# Substitutions in a minibinder against an ATPase

The target was an ATPase, or possibly one domain of it.

Target sequence: MTERTTVSVDQFLAHPPAKVWRALTDSDLLARWLMPNDFRPVPGHRFTFRTTPRPGQGFDGVVHCEVLELDEPRRLRWAWRGGRLDTVVSWSLVPEGRGTRLFLEHAGFDPDDPVQRRTFTLLDGGWRSHVWSRLEQALAALA

Starting binder sequence: NKEMEREMDRLINELRPSRDSFEGLGIYQAYVAAAEKYRKKGVLSEKTFKAYDKEVVKIIKEVKASQ

Co-folded model of the target and the binder:
């Protein structure tokens, strides 16, 4: 069985690309559906996503990121670094009818590292679960 | 070792309900760090670590199967 090393998810969203772009690039909106952050839509900007810290257990709760590509409203890429990961998240927005087809790829996992394989499985599940329900809810709440 | 057992059991129990969220990522990283710590201290045997690790793999695979 070939080990997958890229998370690939896509979904049609009944919202125009500009609105979907806002949900990906506004720090407050990102915090509502993804994680607390200090994202700015500036190529080269370094930012973090924050989860519950566990300092007594050797985890600081922080994912270190960097904006690698930003081509509004079509493409956004950021580095995703933390623990053993040195990966890239890529978002692509394609107009589809009056809505948007949103593609997510998360790549760069090392399949020879068992910790990264297990982390991949957790992230694959998290992206599929969180992207569909929470993002759609956040978009629906916008005017 | 009671300290080791409590911490490993706690982390595995926290992972189970969070396995399909980004919170689970942090819990798994804490599990990896705790296991390394206790193995270096000599209080977590290879046999016991493999038993914990088997349970963690099972939890993680349940997330994938539910998608």

All structures and changes in binding described here were computed, and none was measured.

## Binder helix 2 and its neighbors

The E23K, I60R mutant was strongly disfavored by the calculation relative to the starting design. Binder E23 had hydrogen-bonded to target T52, while I60, in helix 3, had rested against target R118, T121 and L122. The mutant could not be placed reliably. An arginine beside target R118 may have traded nonpolar packing for repulsion, though neither substitution was tested alone.

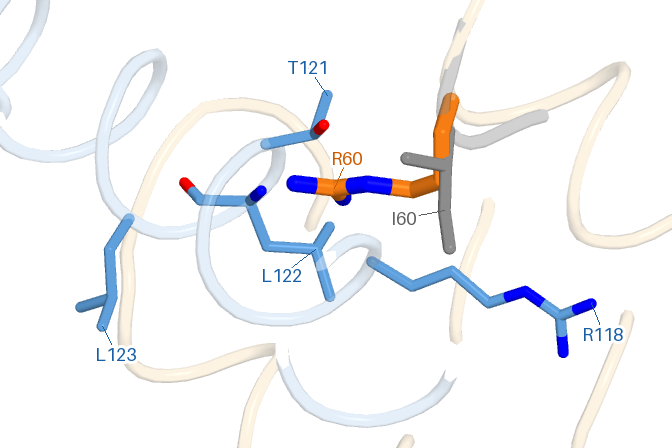
I60R laid onto the earlier pose, with the old side chain gray, the new one orange and target R118, T121, L122 and L123 blue. These views use one predicted model apiece and draw its polar contacts as dashes; the discussion ignores those that don't recur across predictions.

Pairing E7S with F22V was disfavored. Binder F22 had nestled among target L34, M35, L123, G126, W127 and H130, whereas valine reached only M35. E7S removed just a faint contact with target Q57, so underfilling the largely hydrophobic pocket was the likelier cause.

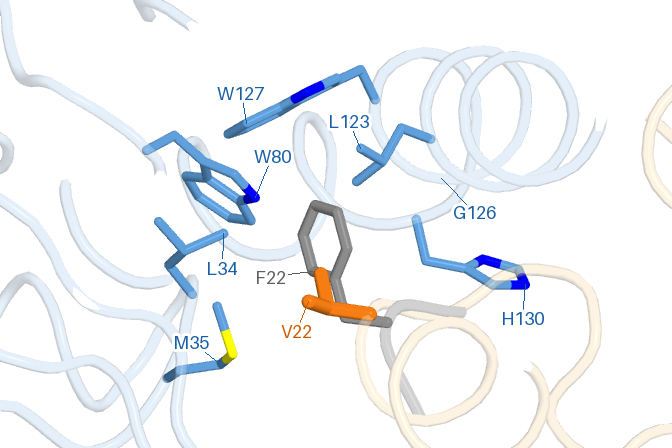
F22V among target L34, M35, L123 and W127.

Y28E with Q67E was heavily disfavored, and no dependable pose emerged. Binder Y28 had lain against target V115, R118 and L122 and hydrogen-bonded to R118, while Q67 had only grazed the target. Replacing an aromatic ring with a charge on this partly nonpolar surface probably cost the most.

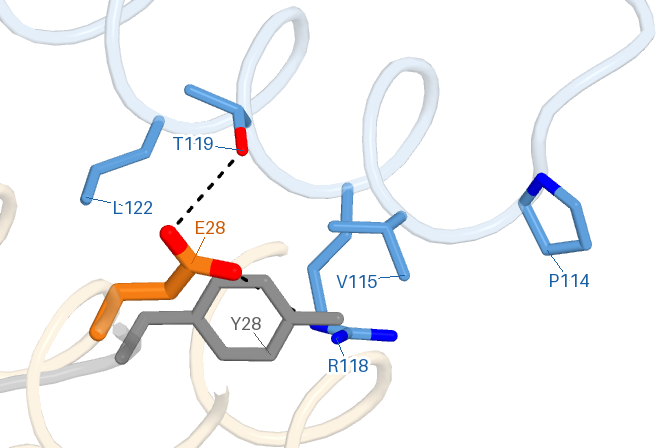
Y28E beside target V115, R118 and L122.

The calculation favored E23L with Q67E, which became the best design so far. Binder L23 gave up the hydrogen bond and merely brushed target T52 and R54. However, E67 settled against target G125 and S129, and binder F22 gained target W80. This added packing may have outweighed the lost bond, but the credit could not be divided.

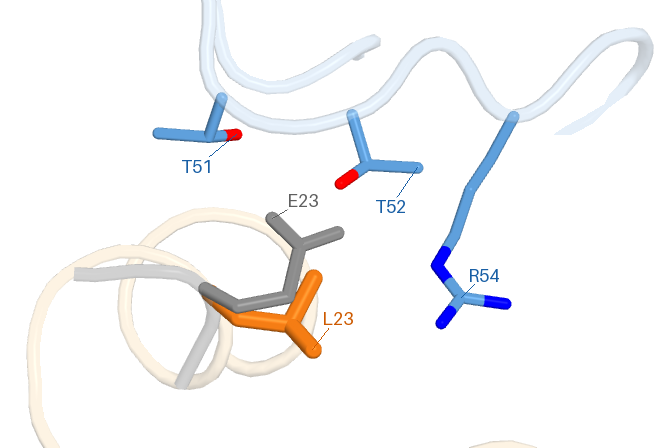
E23L near target T51, T52 and R54.

## Target R54, R118 and the nearby loops

E14W together with D53W was disfavored by a wide margin. Binder E14 had formed a salt bridge with target R54, and binder D53 another with target R118. With bulky, neutral tryptophans in their place, the binding pose became uncertain. Lost charge pairing or crowding at either site could have been responsible.

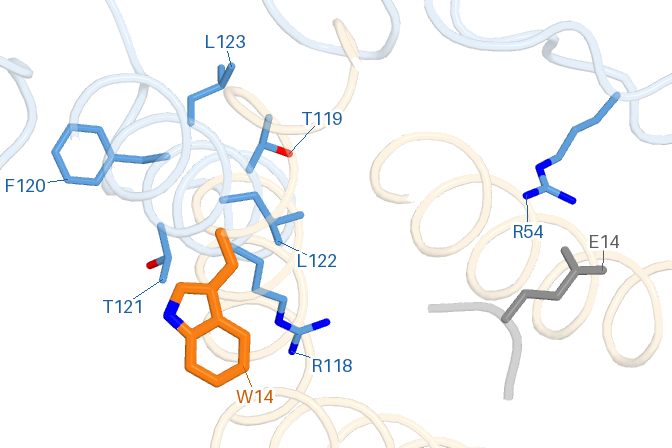
E14W laid onto the earlier pose, with target R54 and R118 through L123.

The R10K, L23E mutant was disfavored. Binder R10 had packed against target Q57, which the shorter lysine hardly reached. The restored glutamate only skimmed target T52, without its earlier hydrogen bond, so it may have brought back a charge with little in return.

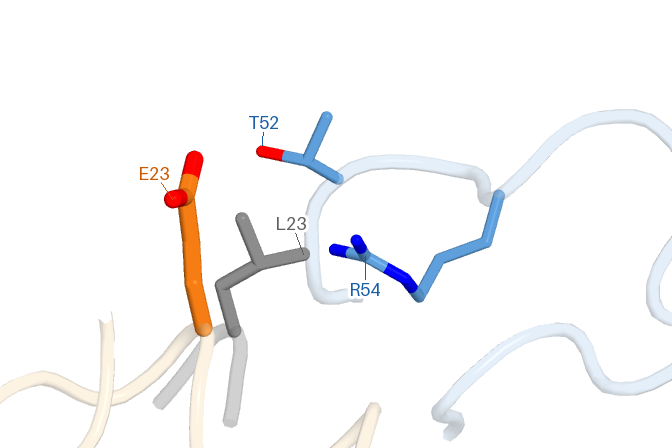
L23E beside target T52 and R54.

The calculation disfavored R19S combined with Q29H. Binder position 19 exchanged a glancing contact with target L122 for one with H130, and position 29 stayed loosely beside target G83. Elsewhere, binder E14 lost its salt bridge to target R54, suggesting an indirect effect.

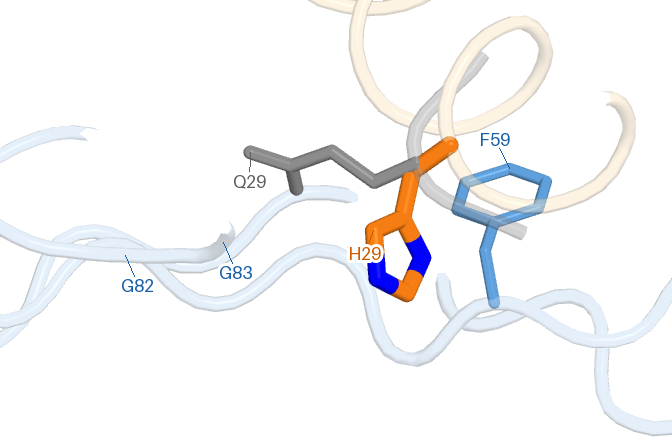
Q29H near target F59, G82 and G83.

I27V with Q29L was also disfavored. Shortening binder I27 removed a light contact with target R54, while L29 left the edge of target G82 and G83 to lean on F59. That new nonpolar pairing looked reasonable, and the contacts did not explain the result.

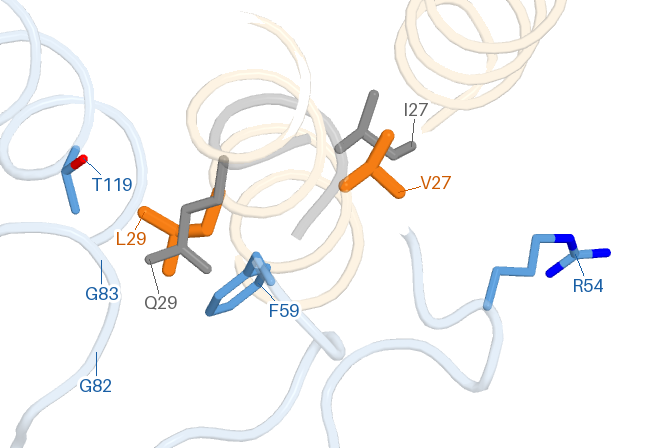
Q29L and I27V with target R54, F59, G82 and G83.

## The target's W127 pocket and the end of binder helix 1

The double tyrosine mutant, F22Y with L23Y, was strongly disfavored. Binder Y22 kept target L34, L123, W127 and V131 and added G126, but lost M35 and W80; Y23 scarcely met target R54. A new salt bridge from binder D20 to target R134 and a hydrogen bond from binder S21 to the target L122 backbone did not compensate. The hydrophobic pocket may have accommodated a hydroxyl poorly, although Y23 could have contributed.

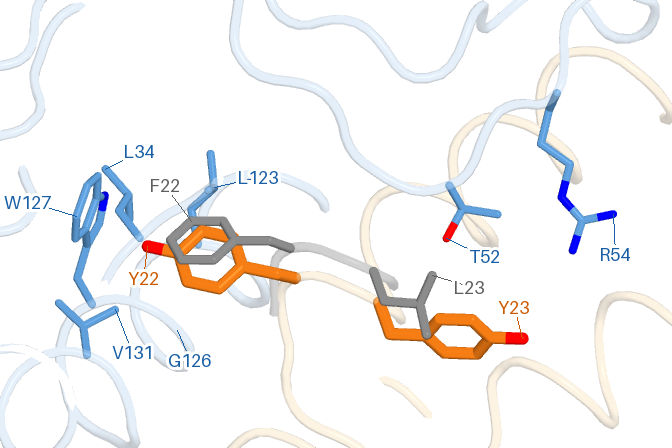
F22Y and L23Y with target L34, R54, L123 and W127.

P17N alone was favored by the calculation and carried forward. Neither side chain made steady contact with the target. Elsewhere, binder S21 gained packing against target L122, as did binder K64 against target D124 and G125, while binder F22 lost target M35 and W80. Removing the rigid proline near the end of helix 1 may have let the binder seat differently.

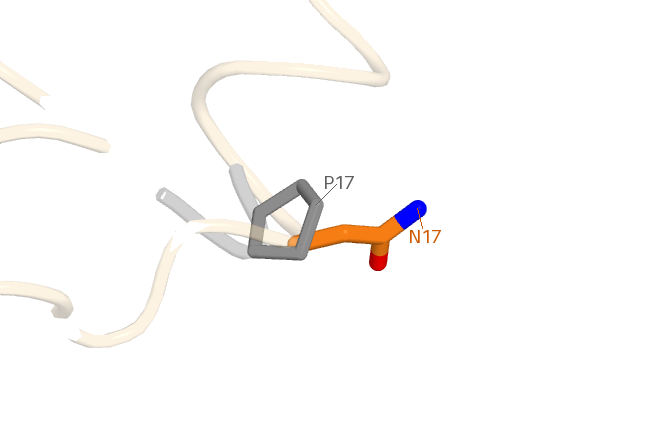
P17N on the binder, with no target residue close enough to draw.

## Binder helices 1 and 3

Combining R10N and D53Q was heavily disfavored and left no reliable pose. By then, binder R10 had only light contact with target G56 and Q57, whereas D53 still held its salt bridge to target R118. Losing that charge pair was the more plausible cause, consistent with the D53W mutant, though both carried a second substitution.

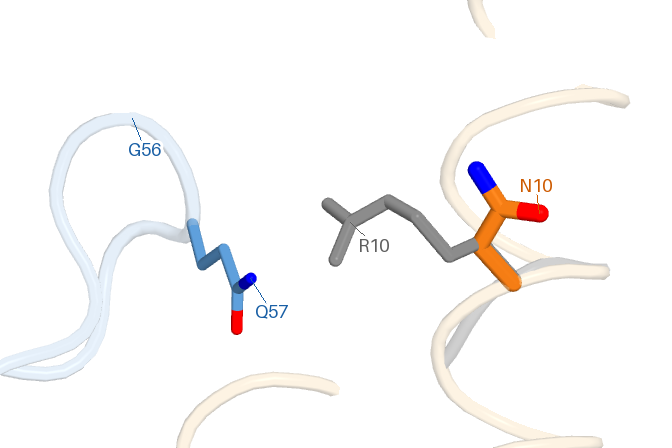
R10N laid onto the earlier pose, near target G56 and Q57.

K64V with E67Q was favored, giving a new best design so far. Binder K64 had formed a salt bridge with target D124 but also sat near the positive charge of target R4. Valine lost the bridge, kept target T121 and G125, and added L122. The restored binder Q67 hydrogen-bonded to the target G125 backbone. Binder F22 regained target M35 while losing V131, and binder L25 lost target T119. Less repulsion, compact nonpolar packing and the new hydrogen bond could each have helped.

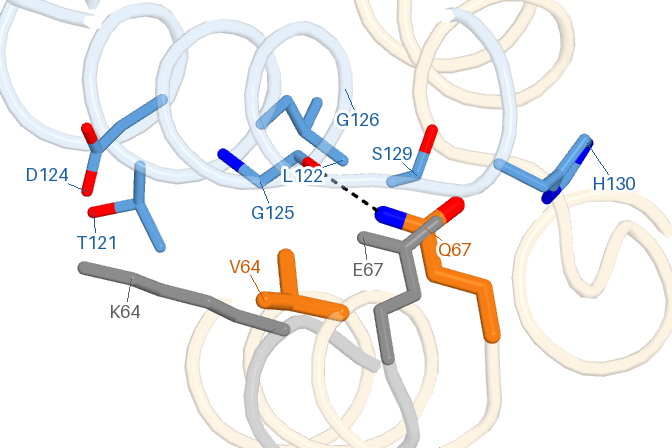
K64V and E67Q with target T121, L122, D124, G125 and S129.

## Binder helix 2 against the target loops

The calculation was essentially indifferent to I27V with A30F, and neither was kept. Binder I27 and A30 had both rested on target F59. Valine lost that contact, and phenylalanine only grazed target D60. New packing between binder L23 and target T51 may have offset these losses.

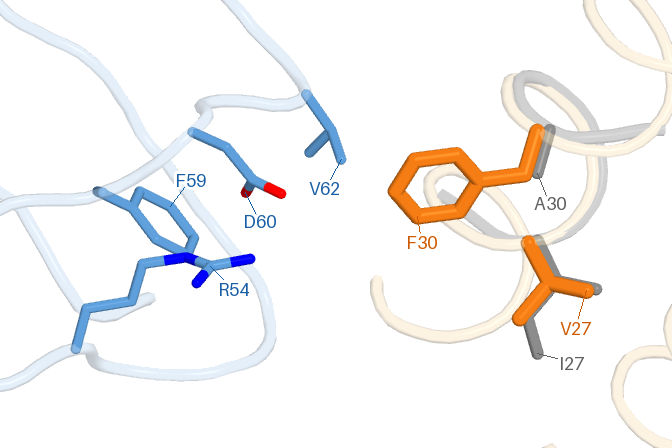
A30F and I27V near target R54, F59, D60 and V62.

L23E with A30F came out about level with the best design so far and was set aside. Binder E23 replaced leucine's packing against target R54 with a salt bridge, and this time F30 lay against target F59. Arginine offers both a nonpolar stem and a charged tip, which may have made either partner acceptable in this background.

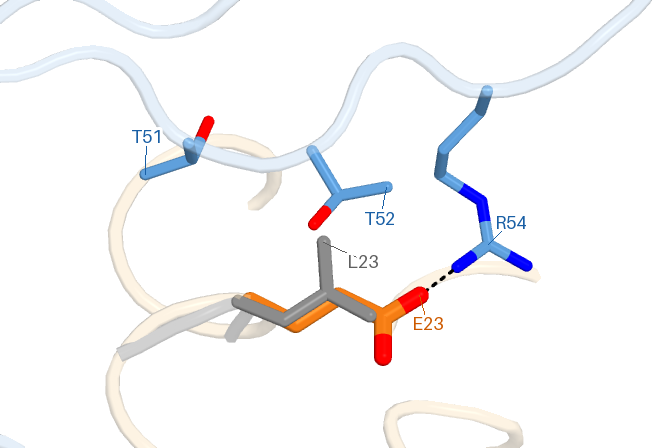
L23E with target T51, T52 and R54.

L23D with A30L was neither favored nor disfavored, and was not retained. Binder D23 likewise paired with target R54, and L30 maintained contact with target F59. Binder D20 gained packing against target H130, while binder Y28 lost its hydrogen bond to target R118, perhaps an even trade.

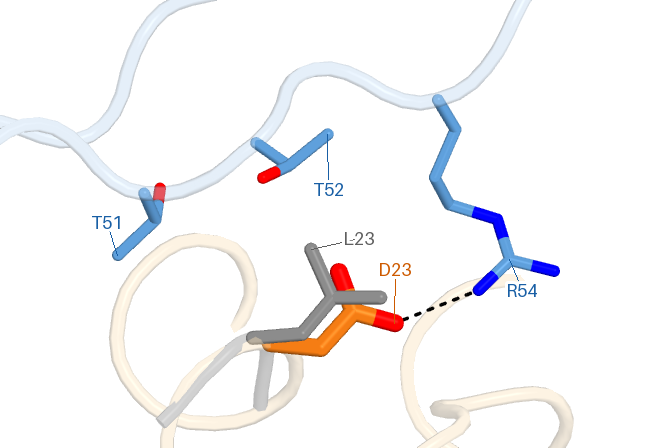
L23D beside target T51, T52 and R54.

Q29H alone made little difference to the calculation, so glutamine stayed. Binder Q29 had brushed target V62, G82 and G83, and histidine sat just as loosely by G82 and T119. This pointed toward R19S as the liability in the earlier pairing, although the background had since changed.

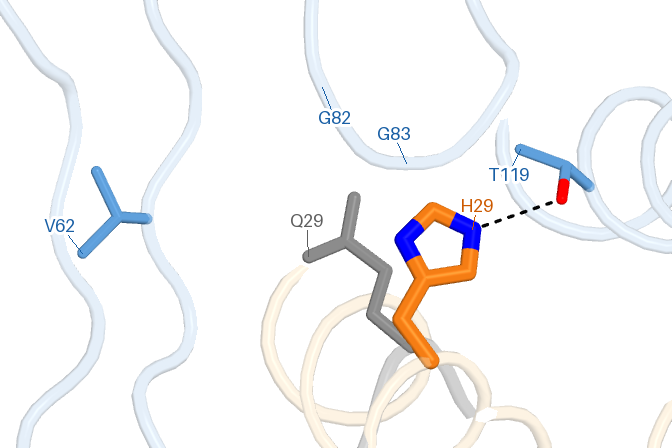
Q29H with target V62, G82, G83 and T119.

## The whole interface

The best design overall carried P17N, E23L and K64V, with position 67 back at glutamine. It was strongly favored over the start, and its interface was predicted with confidence.

Final binder sequence: NKEMEREMDRLINELRNSRDSFLGLGIYQAYVAAAEKYRKKGVLSEKTFKAYDKEVVKIIKEVVASQ

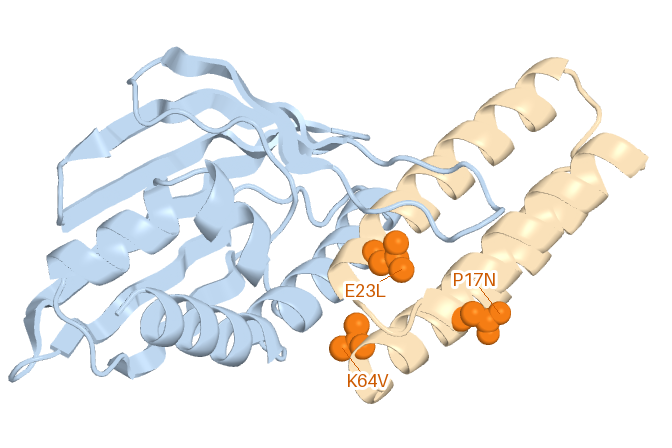
The final complex, with the target pale blue, the binder pale orange and the P17N, E23L and K64V side chains as orange spheres.

The predictions favored a binder with two aromatic anchors: phenylalanine at 22 in the pocket around target L34, M35, L123 and W127, and tyrosine at 28 against target V115, R118 and L122. Along binder helix 3, they favored an acid at 53 to pair with target R118, followed by nonpolar V57, I60 and V64 along the target helix. Away from the contact surface, asparagine was preferred to proline at binder position 17.

Polar contacts completed the modelled interface, joining binder R10 to target Q57, D20 to target R134, E36 to target R84, and S21 and Q67 to the target backbone. Binder I27 and A30 covered target F59. In the final background, binder position 23 appeared to tolerate leucine or an acid, 29 glutamine or histidine, and 30 larger nonpolar side chains.

The changes to avoid, all inferred from double mutants, were shrinking binder F22 or giving it a hydroxyl, putting an acid at 28 or a positive charge at 60, and removing the acid at 53. Lysine and tyrosine at 23, and tryptophan at 14, likewise appeared only in mutants that the calculation strongly disfavored.